Reshaping a minibinder for a Caulobacter MarR regulator

The starting design is a 74-residue, three-helix minibinder that rests its first and third helices against a MarR family transcriptional regulator from Caulobacter. Structures and binding effects here all come from computer modelling, with nothing measured.

Target: MPVAPDRRLIFLLNAGHRRVQRWLEVKMAAKGGLTAAQSGVLFYLSEHDGALIGEAADALDLAPSAMTGLIDRMTKVELVERRADPKDGRAMRLHLTDKGRAAREEAKAGLQGIKAQLTEGFSDDEIDVVARWLASLQTKFPKGDAL

Starting design: SSGLTEEEVRDILRGFRKNLNFIINEMERLGASEELLEEKAEFFRALIRAFEEDPSLAEPITEIFMFYRLLLYL

Folding the sequences together gives this model.
């Protein structure tokens, strides 16, 4: 007979959340990889190749000076390049390089790997049940009442 | 760091406040408790205060905001 799982769900939910969150914080702080801000730029440009710096800054809610510094660093490592707008030579548009596209695919694969690790050992049907149960908590325990 | 104009500091503060609001609003949409929302809001407000005291922290604080935005979509 297999050992029945512990059903102290509130405790398990809290402990599990804290463990995964701490692990992700450490993983994302590791040296040698893309930073979170760089990843955001790569994902944005993969769907908006040729965007203006201002458009990218607005999408990430970053100040223009912060975006400019981020783009300068990404250009230095050849992830992004600036090109003059062929219709308006004063406008500079951002494009992913081949290296930038490869880095974006690596970042995507990394995130997908984290999601796979989260569900490892469970079937799709089992994960569907977990997801439905977790989502249902929002209606079972509504936001604060005046009571 | 040193070398940021007052306008650049104001722009960076505006961006941080937008990021704070975005993250808190998304956590609320996902059903985070009021206690968790207040805990995280205070964490981000403390980061913003740290930037106000030391503007050279702009880049590391930006990375923290971007990290939490990525977490919301994992």
């Amino acid at each position: 007979m297999p050992v029945a799982p512990d059903r102290r769900l509130i405790f398990l939910l809290n402990a599990g959340h804290r463990r995964v969150q701490r692990w992700l914080e450490v993983k994302m702080a590791a040296k040698g990889g893309l930073t979170a801000a760089q990843s955001g730029v790569l994902f944005y440009l993969s769907e908006h190749d040729g965007a203006l710096i201002g458009e990218a800054a607005d999408a990430l809610d970053l100040a223009p000076s912060a975006m400019t510094g981020l783009i300068d660093r990404m250009t230095k490592v050849e992830l992004v390049e600036r090109r003059a707008d062929p219709k308006d030579g004063r406008a500079m548009r951002l494009h992913l390089t081949d290296k930038g596209r490869a880095a974006r695919e690596e970042a995507k694969a990394g995130l997908q790997g984290i999601k796979a690790q989260l569900t490892e050992g469970f079937s799709d049907d089992e994960i569907d049940v977990v997801a439905r149960w977790l989502a249902s908590l929002q209606t079972k325990f509504p936001k604060g009442d005046a009571l | 760091s040193s070398g940021l104009t007052e306008e650049e500091v104001r722009d960076i503060l505006r961006g941080f406040r937008k990021n704070l609001n975005f993250i808190i609003n998304e956590m609320e949409r996902l059903g985070a408790s009021e206690e968790l929302l207040e805990e995280k809001a205070e964490f981000f407000r403390a980061l913003i205060r740290a930037f106000e005291e030391d503007p050279s922290l702009a880049e590391p604080i930006t990375e923290i905001f971007m990290f939490y935005r990525l977490l919301l979509y994992l």

Helix 1 lies along the target's D61 to S65 stretch. Helix 3 covers target M28 and T35 to A37 and forms salt bridges with target D61 and R73, while the binder's tail reaches target L111. Every substitution below is in the binder and is made on the running best.

The first design is E63G/L74Y. E63, in helix 3, hydrogen-bonds to target T35 and the backbone of A36 and A37, and the terminal L74 rests on target L111. The change sharply decreases predicted affinity, leaving no reliable bound structure. Glycine cannot replace those side-chain hydrogen bonds and tyrosine may be too bulky, so either could be responsible.

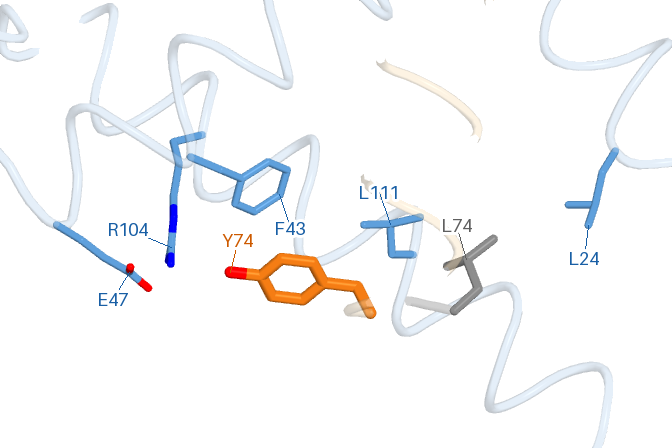
L74Y near target L24, F43 and L111, with the old side chain gray, the new one orange and target residues blue. The close-ups each come from a single predicted structure, whose polar contacts are dashed; the text counts only contacts that most of the models share.

Next is I64R/L74I. I64, in helix 3, has no lasting contact, while L74 meets target L111. Following these substitutions, predicted binding is enhanced, and this becomes the running best. R64 lies against target M28, I74 reaches target I114 as well as L111, and binder F67 gains target A36. Arginine's long hydrocarbon stem and isoleucine's branched shape may both suit these nonpolar surfaces.

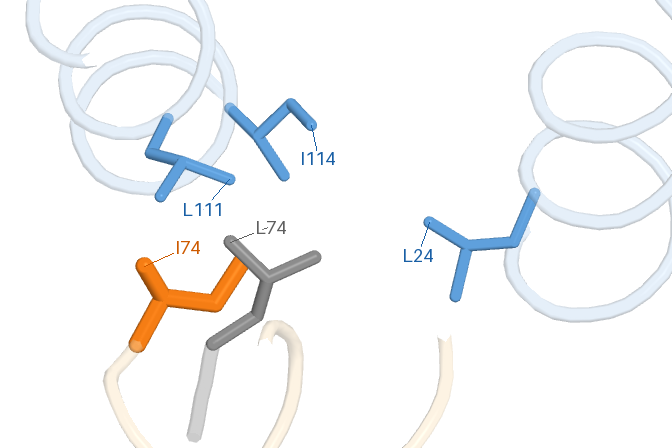
L74I with target L24, L111 and I114.

In I12Y/Y73M, the old I12 of helix 1 only grazes target A63 and S65, and Y73 of helix 3 holds no regular contact. The computed verdict is beneficial, and both are carried forward. Y12 covers target A63 and A66, while M73 remains unengaged. Small alanines plausibly leave room for a broad ring, though the methionine's share is unknown.

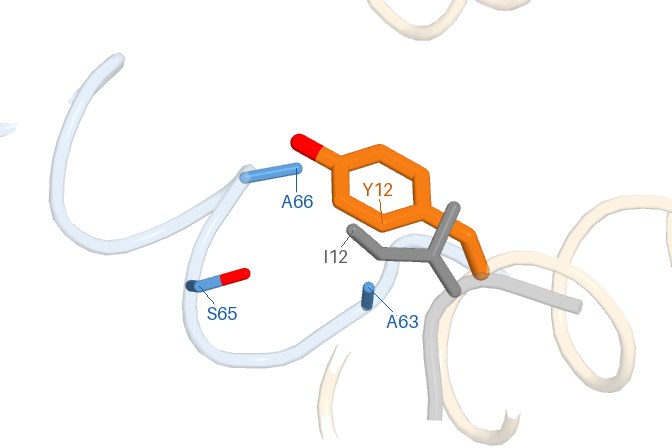
I12Y with target A63, S65 and A66.

E26Q/R64I changes a helix 1 glutamate with no target partner and the arginine lying on target M28. The pair weakens predicted binding. I64 still touches M28, and binder M73 gains target F43, but binder F67 loses target A36. The contacts explain little, though position 64 may influence how its neighbours settle.

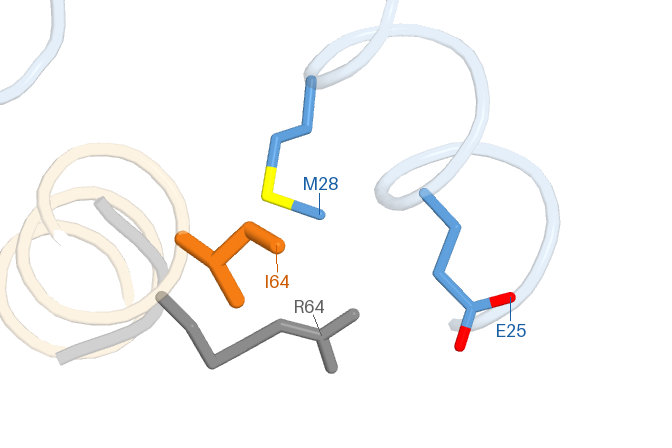
R64I with target E25 and M28.

F67M/L71V alters helix 3, where F67 sits against target M28 and A36, and L71 against target L24. Against the running best, it loses on predicted affinity. M67 keeps both partners, but V71 no longer reaches L24, and binder R64 and L70 lose target M28 and F43, respectively. The slimmer side chains probably underfill this hydrophobic patch.

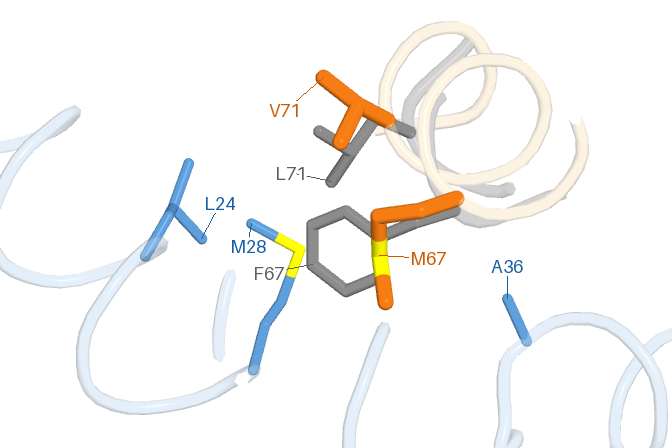
F67M and L71V with target L24, M28 and A36.

Y12K/T62I replaces the ring over target A63 and A66, along with a helix 3 threonine that brushes target L62. Predicted affinity decreases steeply. K12 keeps A63 and hydrogen-bonds to target S65, and I62 settles against L62, but A66 is uncovered and binder E8, D11 and R64 lose contacts. A flexible lysine may be a poor substitute for the ring, although T62I could also contribute.

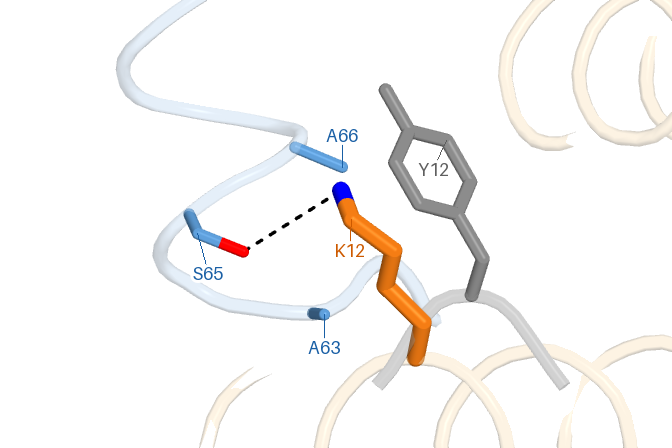
Y12K with target A63, S65 and A66.

A32S/L36I concerns the loop after helix 1 and the start of helix 2. The backbone of A32 hydrogen-bonds to target Q138, which L36 skims. Modelled binding is essentially unaltered, and the running best stays. S32 only brushes Q138 and I36 has no partner, suggesting that these contacts contribute little.

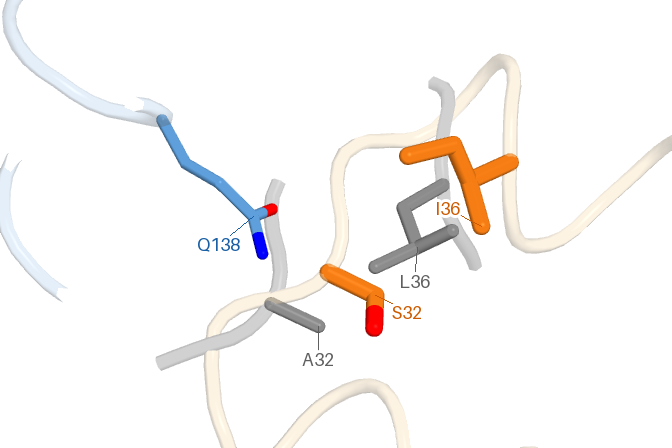
A32S and L36I with target Q138.

R64I/I74L restores two starting residues. R64 touches target M28, and I74 touches target L111, I114 and K115. The pair is judged strongly detrimental to predicted binding. L74 keeps the same partners, but I64 lets go of M28, and binder F67 and L71 lose target A36 and L24, respectively. The packing along helix 3 appears to loosen.

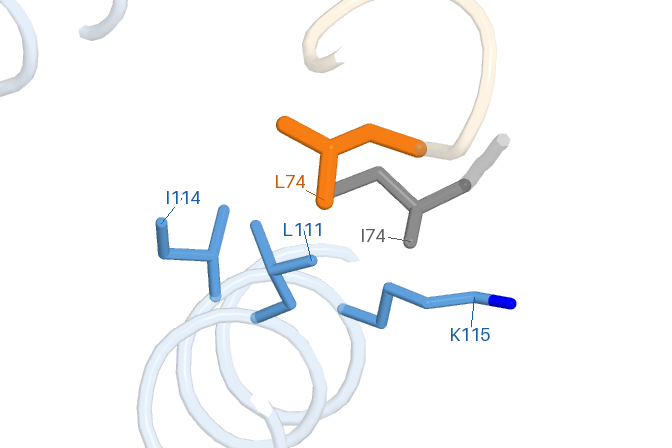
I74L with target L111, I114 and K115.

In G15S/L36Y, the old G15 of helix 1 lightly touches target D61, and L36 lightly touches target Q138. The change strengthens predicted binding and gives a new running best. S15 hydrogen-bonds to the backbone of D61 and nestles against target L62 and A63. Y36 finds no partner, while binder M73 gains target L111. Serine likely fills a small gap beside the target's loop, though its effect is not isolated.

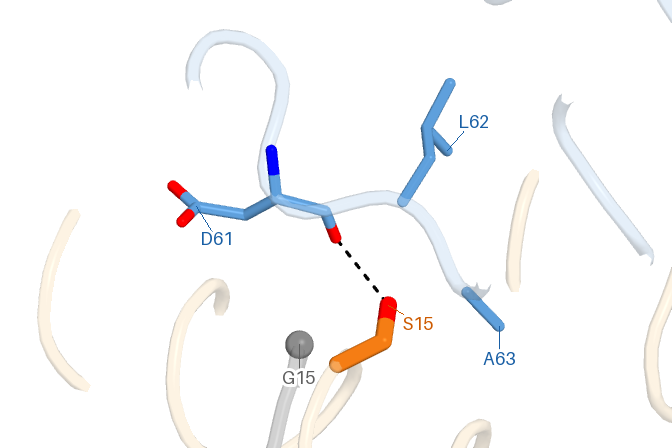
G15S with target D61, L62 and A63.

D11S/S15A trims helix 1, where D11 rests against target P64 and S15 bonds to the target's D61 backbone. It trails the running best in predicted affinity. A15 retains target L62 and A63 without the hydrogen bond, and S11 only skims target A63 and P64. Despite new polar contacts from helix 3, the missing hydroxyl at 15 or the shorter reach at 11 may be costly.

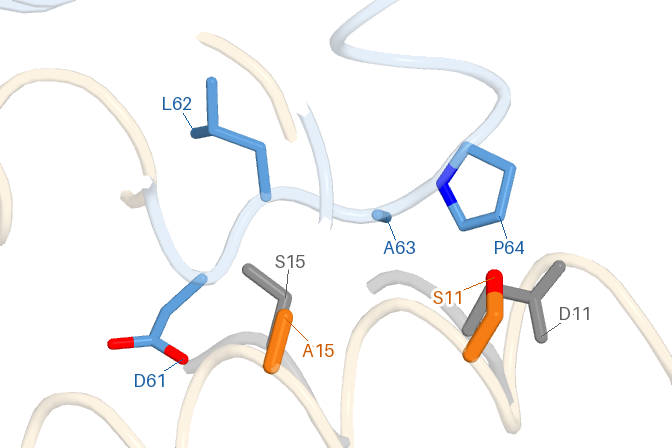
S15A and D11S with target D61, L62, A63 and P64.

E63I/F67L changes the glutamate bonded to the target's A36 and A37 backbone and the ring against target M28 and A36. Predicted affinity falls drastically, and the model cannot place the binder with confidence. Isoleucine would leave those backbone groups without a polar partner, a likely penalty that the smaller leucine may compound.

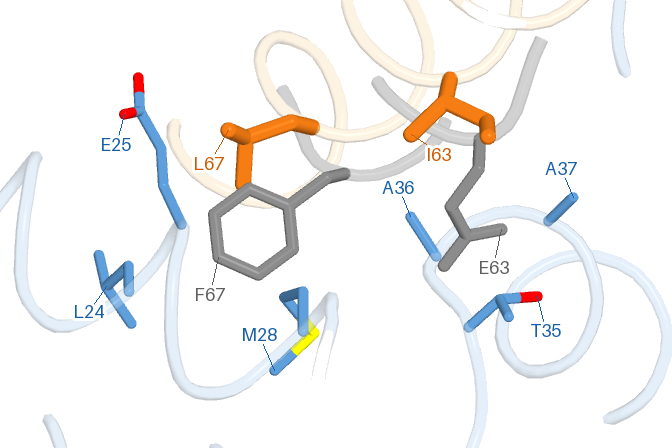
F67L and E63I with target L24, M28, T35, A36 and A37.

In E34Q/I74F, the old E34 of helix 2 forms a salt bridge with target K143, and I74 contacts target L111 and I114. Afterwards, expected binding is reduced. The salt bridge disappears, F74 keeps only L111, and binder L70, L71 and M73 each lose a contact. The ring may crowd the end of helix 3, and the lost charge may matter too.

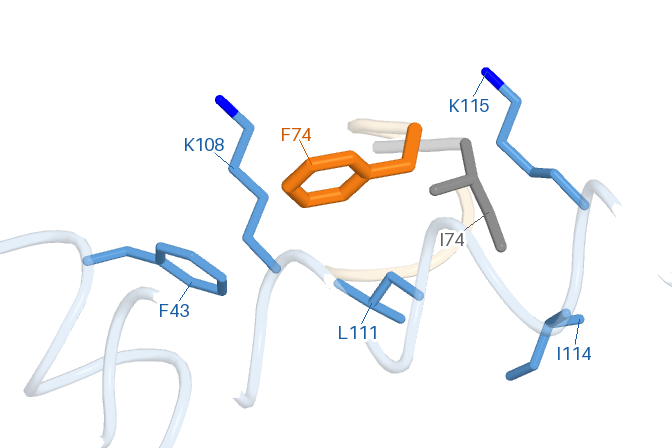
I74F with target F43, L111, I114 and K115.

T62E/E63A shifts a glutamate one place along helix 3. T62 skims target L62, while E63 bonds to the target's A36 and A37 backbone. The computed verdict is severely detrimental, with no dependable bound arrangement. Adjacent helix positions point about 100 degrees apart, so E62 probably cannot take over, and it may put charge beside the target's leucine.

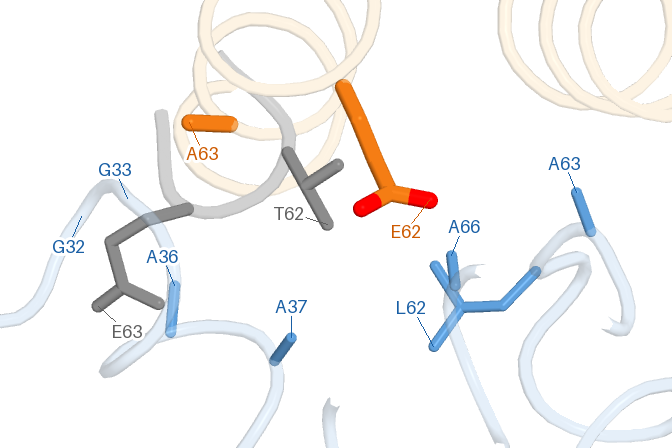
E63A and T62E with target A36, A37, L62 and A63.

G31S/F67L replaces a loop glycine that grazes target Q138 and the phenylalanine on target M28 and A36. It weakens modelled binding. S31 and L67 keep the same partners, yet binder R64, L71 and M73 lose target M28, L24 and L111, respectively. As with methionine, losing the ring seems to unsettle the surrounding packing, though G31S may play a part.

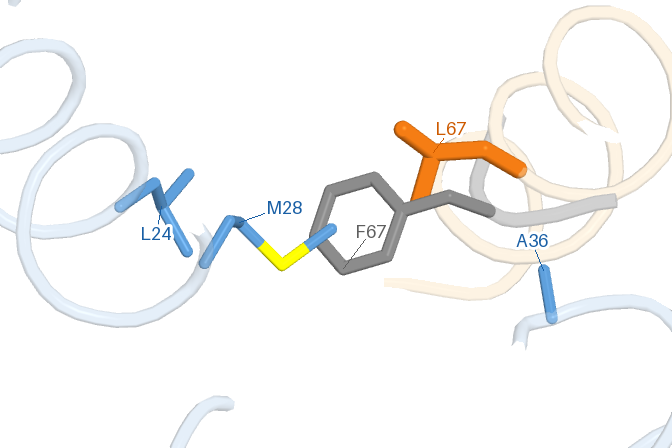
F67L with target L24, M28 and A36.

E63S/Y68M changes the glutamate at target T35 to A37 and a helix 3 tyrosine that brushes target M28. It loses to the running best on predicted affinity. The binder still docks, but neither new residue holds a contact. Binder F67 trades target A36 for E25, and binder R64 and L70 lose contacts. Serine is polar but probably too short to reach the target's backbone.

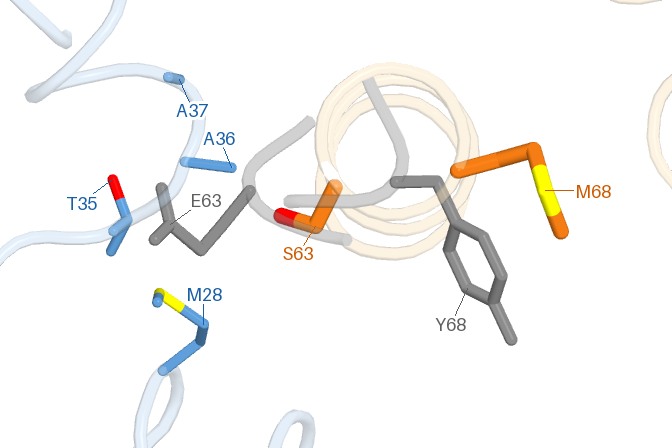
E63S and Y68M with target M28, T35, A36 and A37.

D11N/R64I removes the charges from residues touching target P64 and M28, respectively. The change greatly decreases predicted affinity. N11 keeps P64, while I64 only grazes M28 and binder E8 loses target S65. New hydrogen bonds from binder Y12 and E63 do not compensate. Every return to isoleucine at 64 has fared worse, implicating the loss of arginine, though always alongside another substitution.

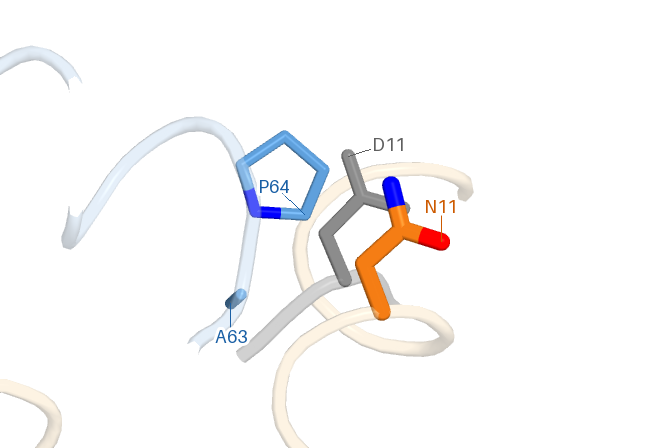
D11N with target A63 and P64.

S15R/S33H replaces the serine bonded to the target's D61 backbone and a loop serine that skims target Q138. Predicted binding is greatly reduced. R15 forms salt bridges with target D58 and D61, and H33 engages Q138, but binder E63 and F67 lose packing against target A36, and binder R64 loses target M28. A large residue at 15 may lever helix 3 out of place, although the histidine could share responsibility.

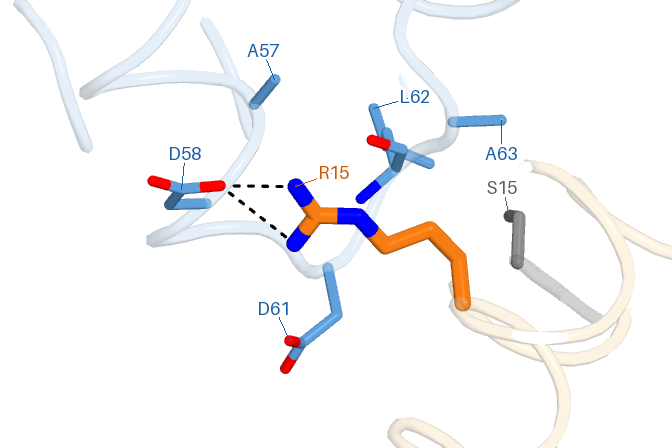
S15R with target D58, D61, L62 and A63.

The overall best carries I12Y/G15S/L36Y/I64R/Y73M/L74I. It has a confidently modelled interface and is predicted to bind far better than the start.

Final design: SSGLTEEEVRDYLRSFRKNLNFIINEMERLGASEEYLEEKAEFFRALIRAFEEDPSLAEPITERFMFYRLLLMI

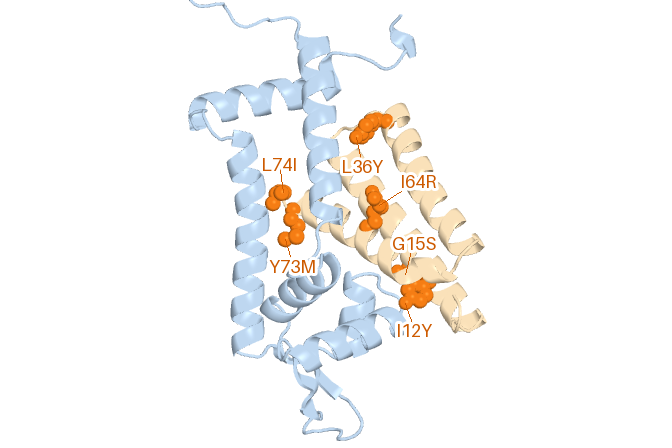
The final complex, with the target pale blue, the binder pale orange and side chains that differ from the start as orange spheres.

On helix 3, the predictions favor glutamate at binder position 63, where it can hydrogen-bond to the target's A36 and A37 backbone. Nearby they favor arginine at 64 and phenylalanine at 67 against target M28, leucine at 71 against target L24, and isoleucine at 74 against target L111 and I114. Binder M66, L70 and M73 complete this nonpolar surface, and binder E59 and R69 supply salt bridges, though these were not varied or isolated.

On helix 1, the predictions favor an aromatic ring at 12 over target A63 and A66, and a small hydrogen-bonding residue at 15 beside target D61. They disfavor short or nonpolar residues at 63, slimmer ones at 67 and 71, rings at 74 and bulk at 15, and offer little reward for chasing target Q138. Because the substitutions came in pairs, each preference is an inference, but overall this target appears to want a well-seated helix 3 more than extra salt bridges.